# Nanobody variants against flagellar protein FliT

The target, flagellar protein FliT from Enterobacteriaceae: MTHDALRQQIESLLVAMSDSLDKQRWRRLPALHRRLMMLFAQYRDAAPSPDELADLKARLRDGFAQIIARRQARAGQLQARMEKHRQQQEGRLAYSMVNLVAEQTS

The starting nanobody, numbered sequentially along its chain: EVQLVESGGRLVRTGGSLRLSCAASGDISRIVEMGWFRQAPGKEREVVAEIIVIVEETWHADFVKGRFTISRDNAKNTVYLQMNSLKPEDTAVYYCAAITLSARGSQYDHWGQGTQVTVSS

Computed backbone of the complex, before any changes:
Amino acid sequence: MTHDALRQQIESLLVAMSDSLDKQRWRRLPALHRRLMMLFAQYRDAAPSPDELADLKARLRDGFAQIIARRQARAGQLQARMEKHRQQQEGRLAYSMVNLVAEQTS
Amino acid sequence: EVQLVESGGRLVRTGGSLRLSCAASGDISRIVEMGWFRQAPGKEREVVAEIIVIVEETWHADFVKGRFTISRDNAKNTVYLQMNSLKPEDTAVYYCAAITLSARGSQYDHWGQGTQVTVSS
Repeated sequence: MTHDALRQQIESLLVAMSDSLDKQRWRRLPALHRRLMMLFAQYRDAAPSPDELADLKARLRDGFAQIIARRQARAGQLQARMEKHRQQQEGRLAYSMVNLVAEQTS
Repeated sequence: EVQLVESGGRLVRTGGSLRLSCAASGDISRIVEMGWFRQAPGKEREVVAEIIVIVEETWHADFVKGRFTISRDNAKNTVYLQMNSLKPEDTAVYYCAAITLSARGSQYDHWGQGTQVTVSS
């Protein structure tokens, strides 16, 4: 699959993750996030240009940051019931952001 | 552009079964999610079932759980709604809809023409 096609699938997953939050279906986030990171690894292996790779990393950082912010805005309503799942998912998203930033600073 | 065409709506008896189809064409690679909606006379349109295309994760409204099943045929770019144990209150126009990469937020931005389902006593 071309890296353009992989990019489009990755962006599709970001939309689906945002939509899942809008519909209060956050239990779907771990599977969507896992699939997205698998596709991102394939995207890197398809050898995009450095500019294309940096652009996608920035898009992912912004997308994950928005998802985390939206989860935090809702935390007060669902905090006791979903605290375990929220912490686990935020940790995975934050770890993804750290890895994307770390690759830029070398 | 994405185009959606529904088919399969018809008159069936209470307790019967029916399968609706929604064929997608055009820029189908841009489709993120597809869903089935329905609108009965004098009522607001309501979501029946949804599917996230790339991972095939489904969702069904509580009022149809156990009776309706959304599914997708990857090879034909077609989404189905299998409707079992039909009741007169399921009588409605059923619409196929999609969220694409062009959508704002969770807005379904493409809609089919609708197909009429009528469930008689």

All structures and binding outcomes here are computed, and none has been measured.

1. What does Val55Asp, in the binder's CDR2, do to the starting design? Predicted affinity falls sharply. Val55 rests against the target's Leu32 and Arg35, whereas the variant cannot be placed on FliT with confidence. An acid might seem a good partner for that arginine, but the cost of putting a charge beside leucine probably outweighs any attraction.

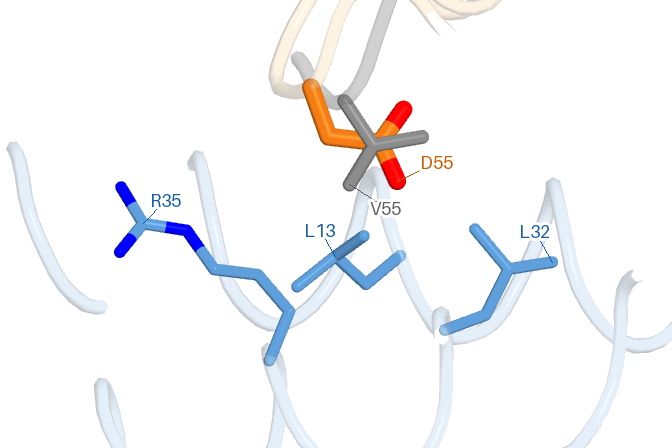
Val55Asp, with the old side chain in gray, the new one in orange, and target residues Leu13, Leu32 and Arg35 in blue. Throughout, dashed lines are the polar contacts of just the one model drawn; some don't hold up in repeat predictions, and the text doesn't count them.

2. How does the binder fare with Val55Met/Ser106Tyr? The modelled interaction gets weaker. In the starting design, Val55 touches the target's Leu32 and Arg35, while Ser106 in CDR3 hydrogen-bonds to the target's Asp19 and Asp22. Both replacements are larger and may crowd these sites, but the variant has no reliable pose and neither edit can be singled out.

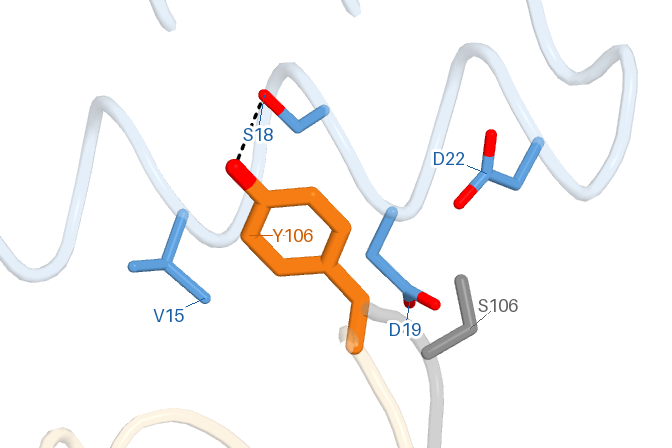
Ser106Tyr beside target residues Val15, Ser18, Asp19 and Asp22.

3. What follows from Val32Thr in the binder's CDR1? The modelled interface deteriorates badly. Val32 sits against Ser12, Val15 and Ala16 on a target helix, and with threonine no dependable binding arrangement emerges. The two side chains have nearly the same shape, which suggests that this patch needs a methyl group where threonine offers a hydroxyl.

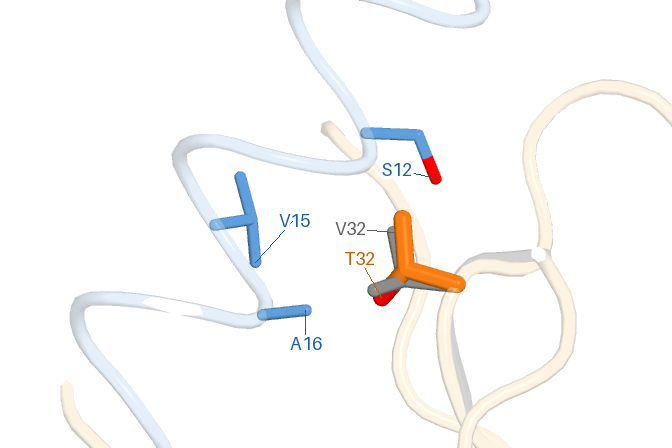
Val32Thr, laid onto the earlier design's pose, with target residues Ser12, Val15 and Ala16.

4. What is the effect of Glu57Asp in the binder's CDR2? Predicted affinity rises, and this variant becomes the running best. Glu57 makes a backbone hydrogen bond with the target's Arg28, while Asp57 forms a salt bridge with it. The charge is unchanged, so the shorter side chain probably places its carboxylate better.

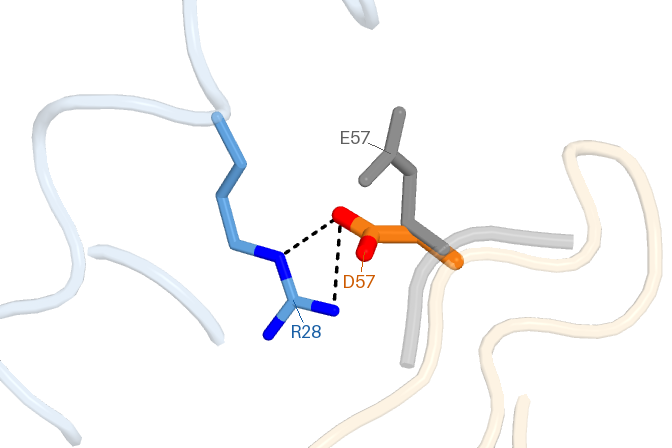
Glu57Asp next to the target's Arg28.

5. With Asp57 carried forward, how does the binder respond to Glu33Lys/Leu101His? The modelled interaction gets much weaker. In CDR1, Glu33 pairs with the target's Lys23 but lies near its Asp19. Lysine reverses this, pairing with Asp19 and facing a like charge in Lys23. In CDR3, Leu101 packs against the target's Glu11 and Ser12, whereas histidine only grazes that helix. The whole pose shifts as well, so the loss cannot be assigned to one edit.

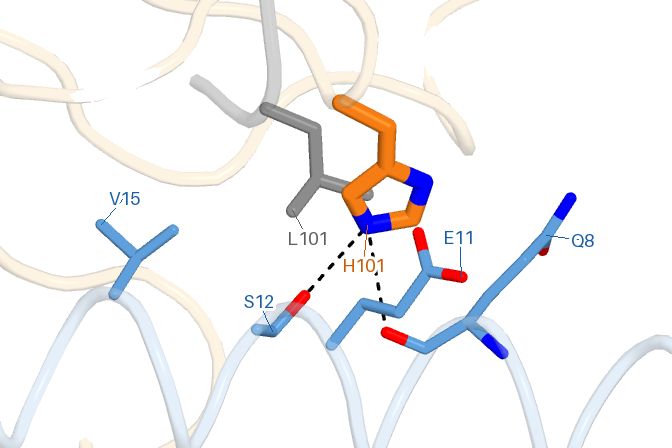
Leu101His with target residues Gln8, Glu11, Ser12 and Val15.

6. Where does Ile52Val, in CDR2, leave the binder? Predicted affinity is about the same, and the running best keeps isoleucine. Ile52 lies against the target's Ala16, Arg28 and Leu32, which valine, one carbon smaller, scarcely reaches. Close packing here apparently adds little, at least while the side chain stays nonpolar.

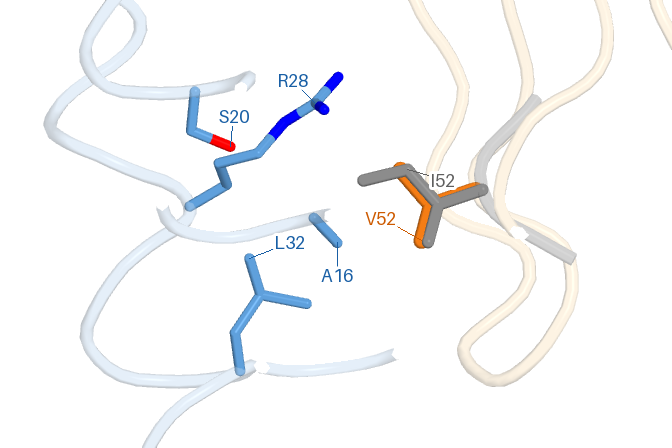
Ile52Val among target residues Ala16, Ser20, Arg28 and Leu32.

7. What happens with Ile99Arg in the binder's CDR3? The modelled interface deteriorates. Ile99 only brushes the target's Val15 and Asp19, while arginine packs against Asp19 and forms a salt bridge with it. However, the binder's Glu33 and Ser106 both lose their packing against that aspartate, so the bulky new group may cost its neighbours more than it contributes.

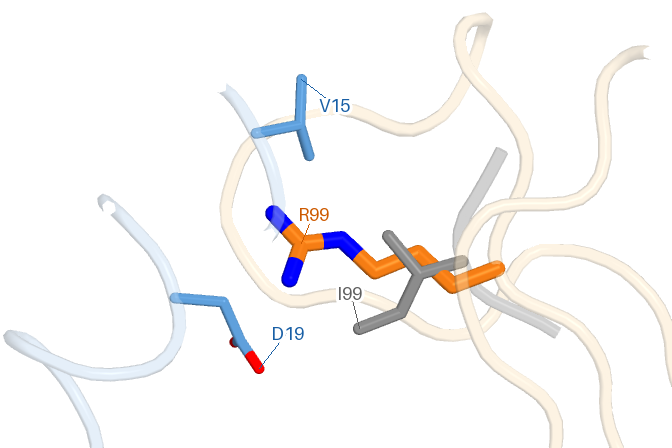
Ile99Arg near target residues Val15 and Asp19.

8. How does the binder do with Glu33His? Predicted affinity falls steeply. The edit removes the acid near the target's Asp19, but also the partner of its Lys23, and the variant's position on FliT is uncertain. A rigid, polar ring may fit this space poorly, though there are no trustworthy new contacts to confirm it.

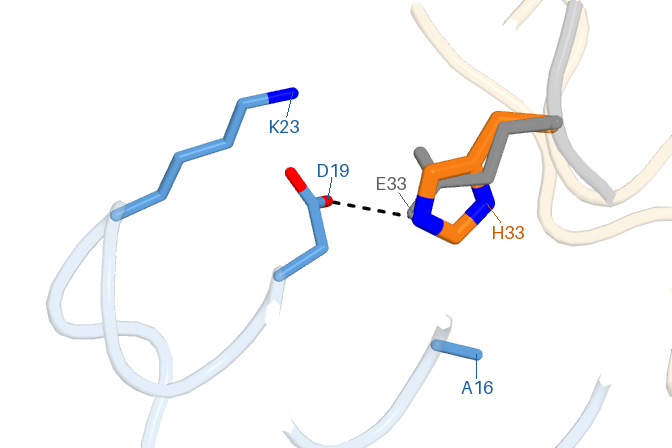
Glu33His with target residues Ala16, Asp19 and Lys23.

9. What comes of Ile31Val in the binder's CDR1? The modelled interaction is essentially unchanged, and the edit is not kept. Neither side chain makes a lasting contact with FliT, which is consistent with a small nonpolar change having little effect.

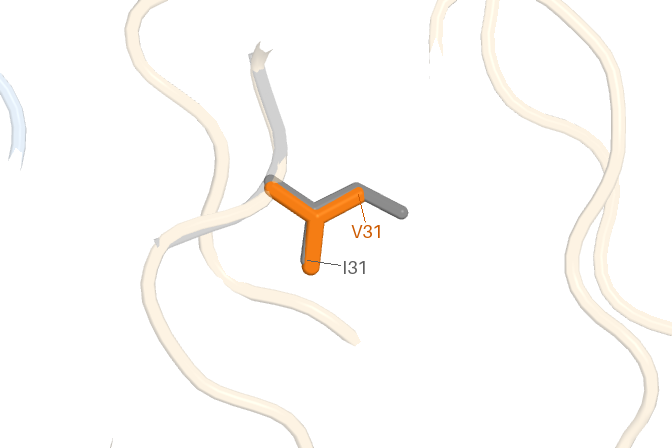
Ile31Val, with no target residue close enough to be drawn.

10. What does Met34Val/Ile99Lys do for the binder? The modelled interface improves, and both edits join the running best. Position 34 in CDR1 has no steady contact with FliT before or after. Lys99 packs against the target's Val15 and Asp19, which isoleucine hardly reaches, and forms a salt bridge with Asp19, although the binder's Ser106 loses its packing there. Slender lysine may fit better than arginine, but Val34 could also help by reshaping its loop, so the gain belongs to the pair.

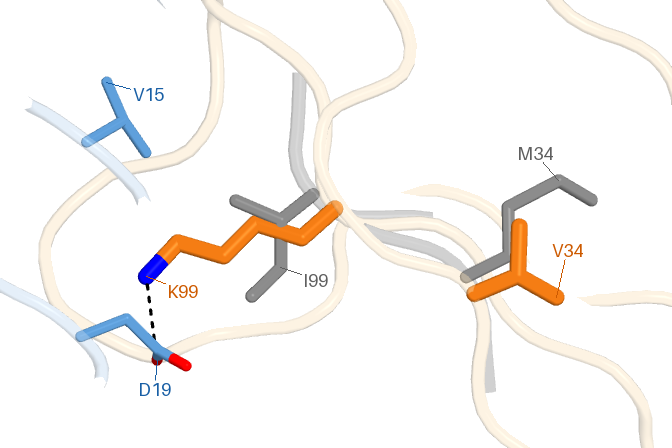
Met34Val/Ile99Lys with target residues Val15 and Asp19.

11. How does Lys99Asn affect the running best? The modelled interaction becomes far weaker, and no convincing pose is found. Asparagine is short and neutral, so it cannot reproduce lysine's salt bridge to the target's Asp19 and offers less carbon to its Val15. Since the binder retains Val34, the side chain at 99 evidently matters in its own right.

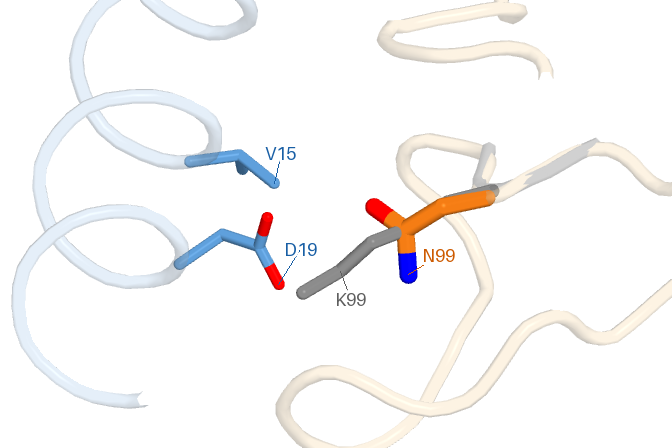
Lys99Asn, laid onto the earlier design's pose, with target residues Val15 and Asp19.

12. What is the result of Glu50Thr/Tyr108Trp in the binder? There is a large fall in predicted affinity. Glu50 in CDR2 forms salt bridges with the target's Lys23 and Arg25, while Tyr108 in CDR3 only skims that lysine. Losing the acid is the likelier cause, but the edits come together and the variant cannot be positioned reliably.

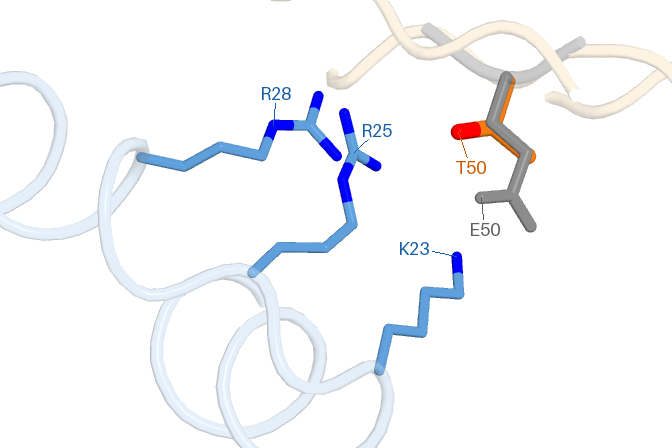
Glu50Thr facing target residues Lys23, Arg25 and Arg28.

13. How does the binder fare with Ile54Glu/Leu101Asn? The modelled interface deteriorates severely. Ile54 in CDR2 packs against the target's Gln9 and Leu13. Glutamate keeps the Leu13 contact, hydrogen-bonds to Gln9 and forms a salt bridge with the target's Arg35. Meanwhile, Asn101 gives up leucine's packing against the target's Gln8, Glu11 and Ser12, and the binder's Ser29 loses its backbone hydrogen bond to Gln8. The new polar contacts apparently cannot make up for two lost hydrophobic side chains.

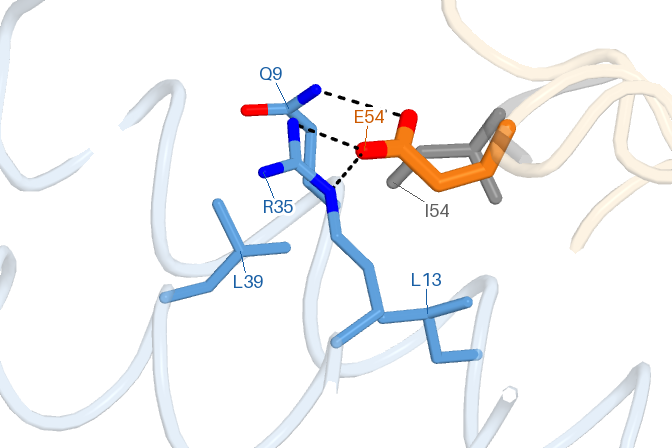
Ile54Glu among target residues Gln9, Leu13, Arg35 and Leu39.

14. What happens to the binder with Glu33Ile? The modelled interaction gets stronger, and the edit is carried forward. Isoleucine gives up the salt bridge to the target's Lys23, but packs against its Asp19 without bringing a like charge close. Histidine also removes the acid and fares poorly, so the benefit probably depends on aliphatic shape as well as neutrality.

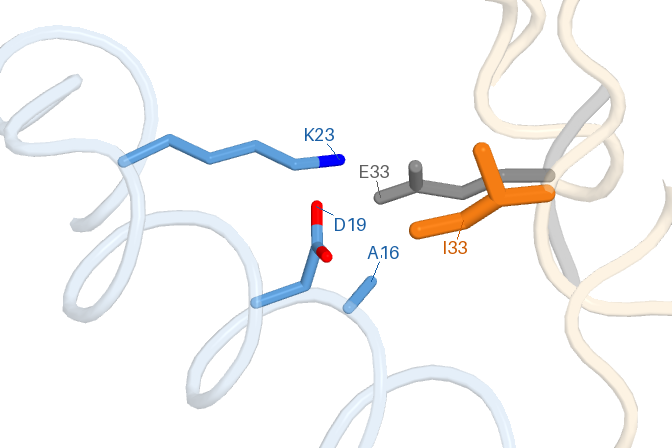
Glu33Ile with target residues Ala16, Asp19 and Lys23.

15. With Ile33 in place, what does Ile52Gln do to the binder? Predicted affinity falls. Isoleucine's packing against the target's Ala16 and Arg28 gives way to a hydrogen bond with its Ser20, and the binder's Asp57 and Thr58 gain contacts with Arg28. Since valine is tolerated despite packing loosely, the likely cost is taking a polar amide out of water.

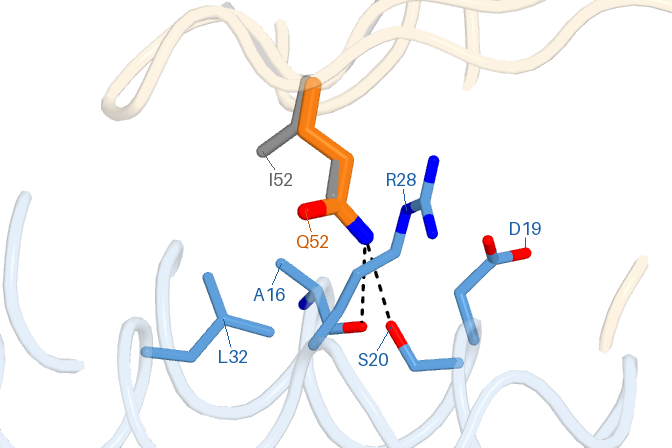
Ile52Gln among target residues Ala16, Asp19, Ser20, Arg28 and Leu32.

16. Where does Ile54Pro/Leu101Tyr leave the binder? Its modelled interaction is much weaker. Pro54 contacts the target's Gln9 and Ser12 but lets go of Leu13. Tyr101 loses leucine's hold on the target's Gln8, Glu11 and Ser12 and merely brushes its Val15. The binder's Ser29, Val32 and Val55 also lose contacts, suggesting that the constrained proline, the large ring or both disturb the wider fit.

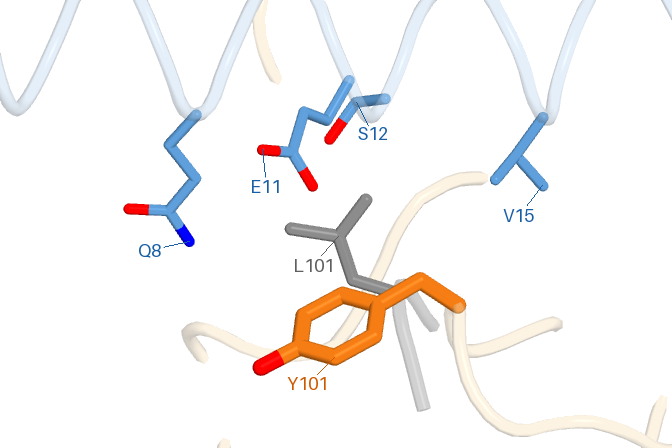
Leu101Tyr with target residues Gln8, Glu11, Ser12 and Val15.

17. What is the effect of Ser106Asn in the binder? Predicted affinity holds roughly level, and the running best keeps serine. Both side chains rest against the target's Asp22, so either small polar residue seems adequate. Added packing between the binder's Asp57 and the target's Arg28 brings no clear benefit.

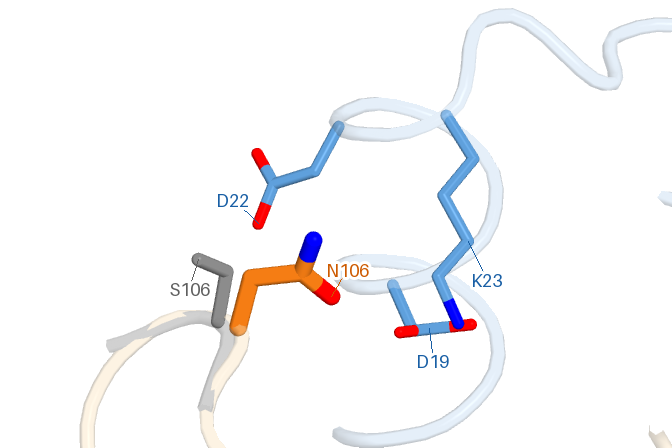
Ser106Asn beside target residues Asp19, Asp22 and Lys23.

18. How does the binder respond to Ile54Tyr? The modelled interface deteriorates. Tyrosine keeps isoleucine's contact with the target's Gln9 but loses the one with Leu13. This edit isolates position 54, and it suggests that a branched aliphatic side chain meets that leucine better than a broad aromatic ring does.

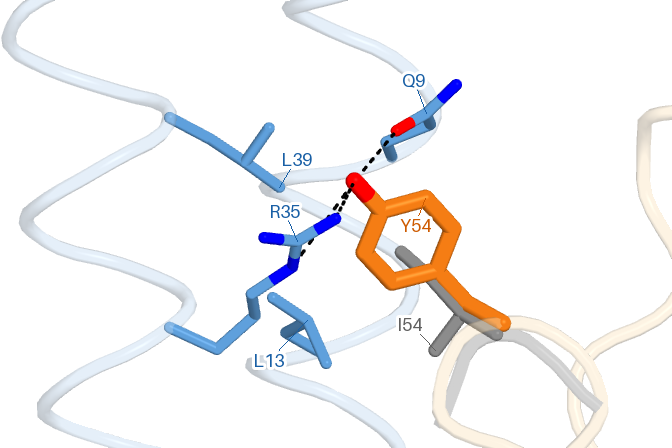
Ile54Tyr among target residues Gln9, Leu13, Arg35 and Leu39.

19. What follows from Ile54Ser/Trp59Asp in the binder's CDR2? Predicted affinity falls a long way. Serine loses isoleucine's packing against the target's Gln9 and Leu13, and the binder's Ser29 loses its backbone hydrogen bond to the target's Gln8. Asp59 touches the target's Arg25, as tryptophan does, and adds a salt bridge. The lost nonpolar surface probably outweighs that bridge, though each edit's share is unknown.

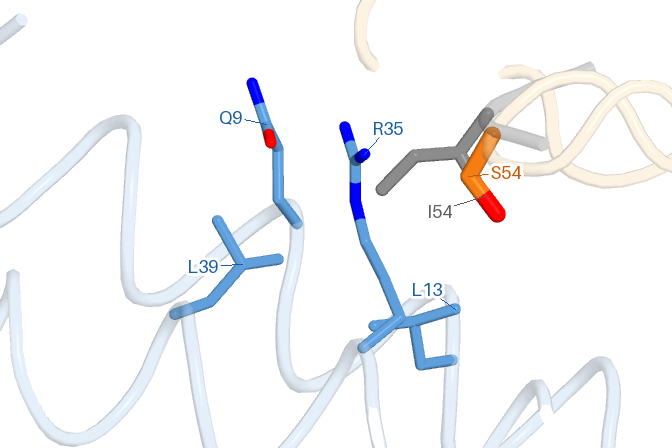
Ile54Ser among target residues Gln9, Leu13, Arg35 and Leu39.

The best design overall carries Glu33Ile/Met34Val/Glu57Asp/Ile99Lys, with a confidently modelled interface and a predicted affinity far above that of the start. Its sequence: EVQLVESGGRLVRTGGSLRLSCAASGDISRIVIVGWFRQAPGKEREVVAEIIVIVEDTWHADFVKGRFTISRDNAKNTVYLQMNSLKPEDTAVYYCAAKTLSARGSQYDHWGQGTQVTVSS

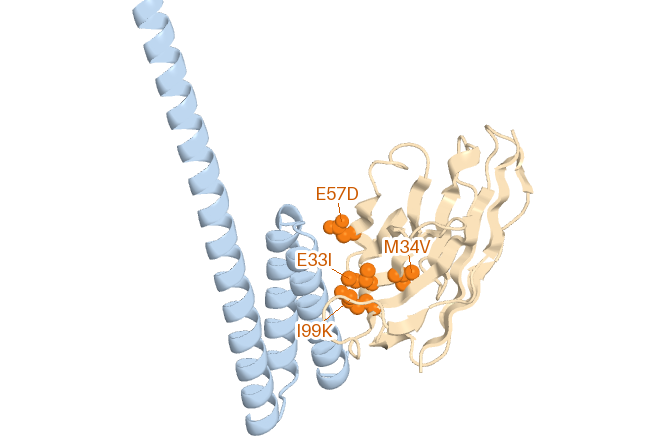
The final complex, with FliT in pale blue, the binder in pale orange and the side chains that differ from the start as orange spheres.

Against FliT, the predictions favor aliphatic side chains along the target's helices. The binder's Val32 covers the target's Ser12, Val15 and Ala16, and its Ile54 meets the target's Gln9 and Leu13. Its Val55 lies on the target's Leu32 and Arg35, and its Leu101 on the target's Gln8, Glu11 and Ser12, although Leu101 is only ever edited alongside another residue. Binder position 52 accepts isoleucine or valine, and position 33, between opposite target charges, does best with isoleucine among the residues tried.

Around this packing, the predictions favor well-placed charges: the binder's Glu50 for the target's Lys23 and Arg25, its Asp57 for the target's Arg28, and its Lys99, accompanied by Val34, for the target's Asp19. The best design also retains Ser29 hydrogen-bonded to the target's Gln8, Trp59 against the target's Arg25, and a small polar residue at 106. The predictions disfavor polar or bulky replacements at the aliphatic positions, and arginine or asparagine at binder position 99. A new salt bridge or hydrogen bond generally fails to raise predicted affinity when it comes at the expense of nonpolar packing.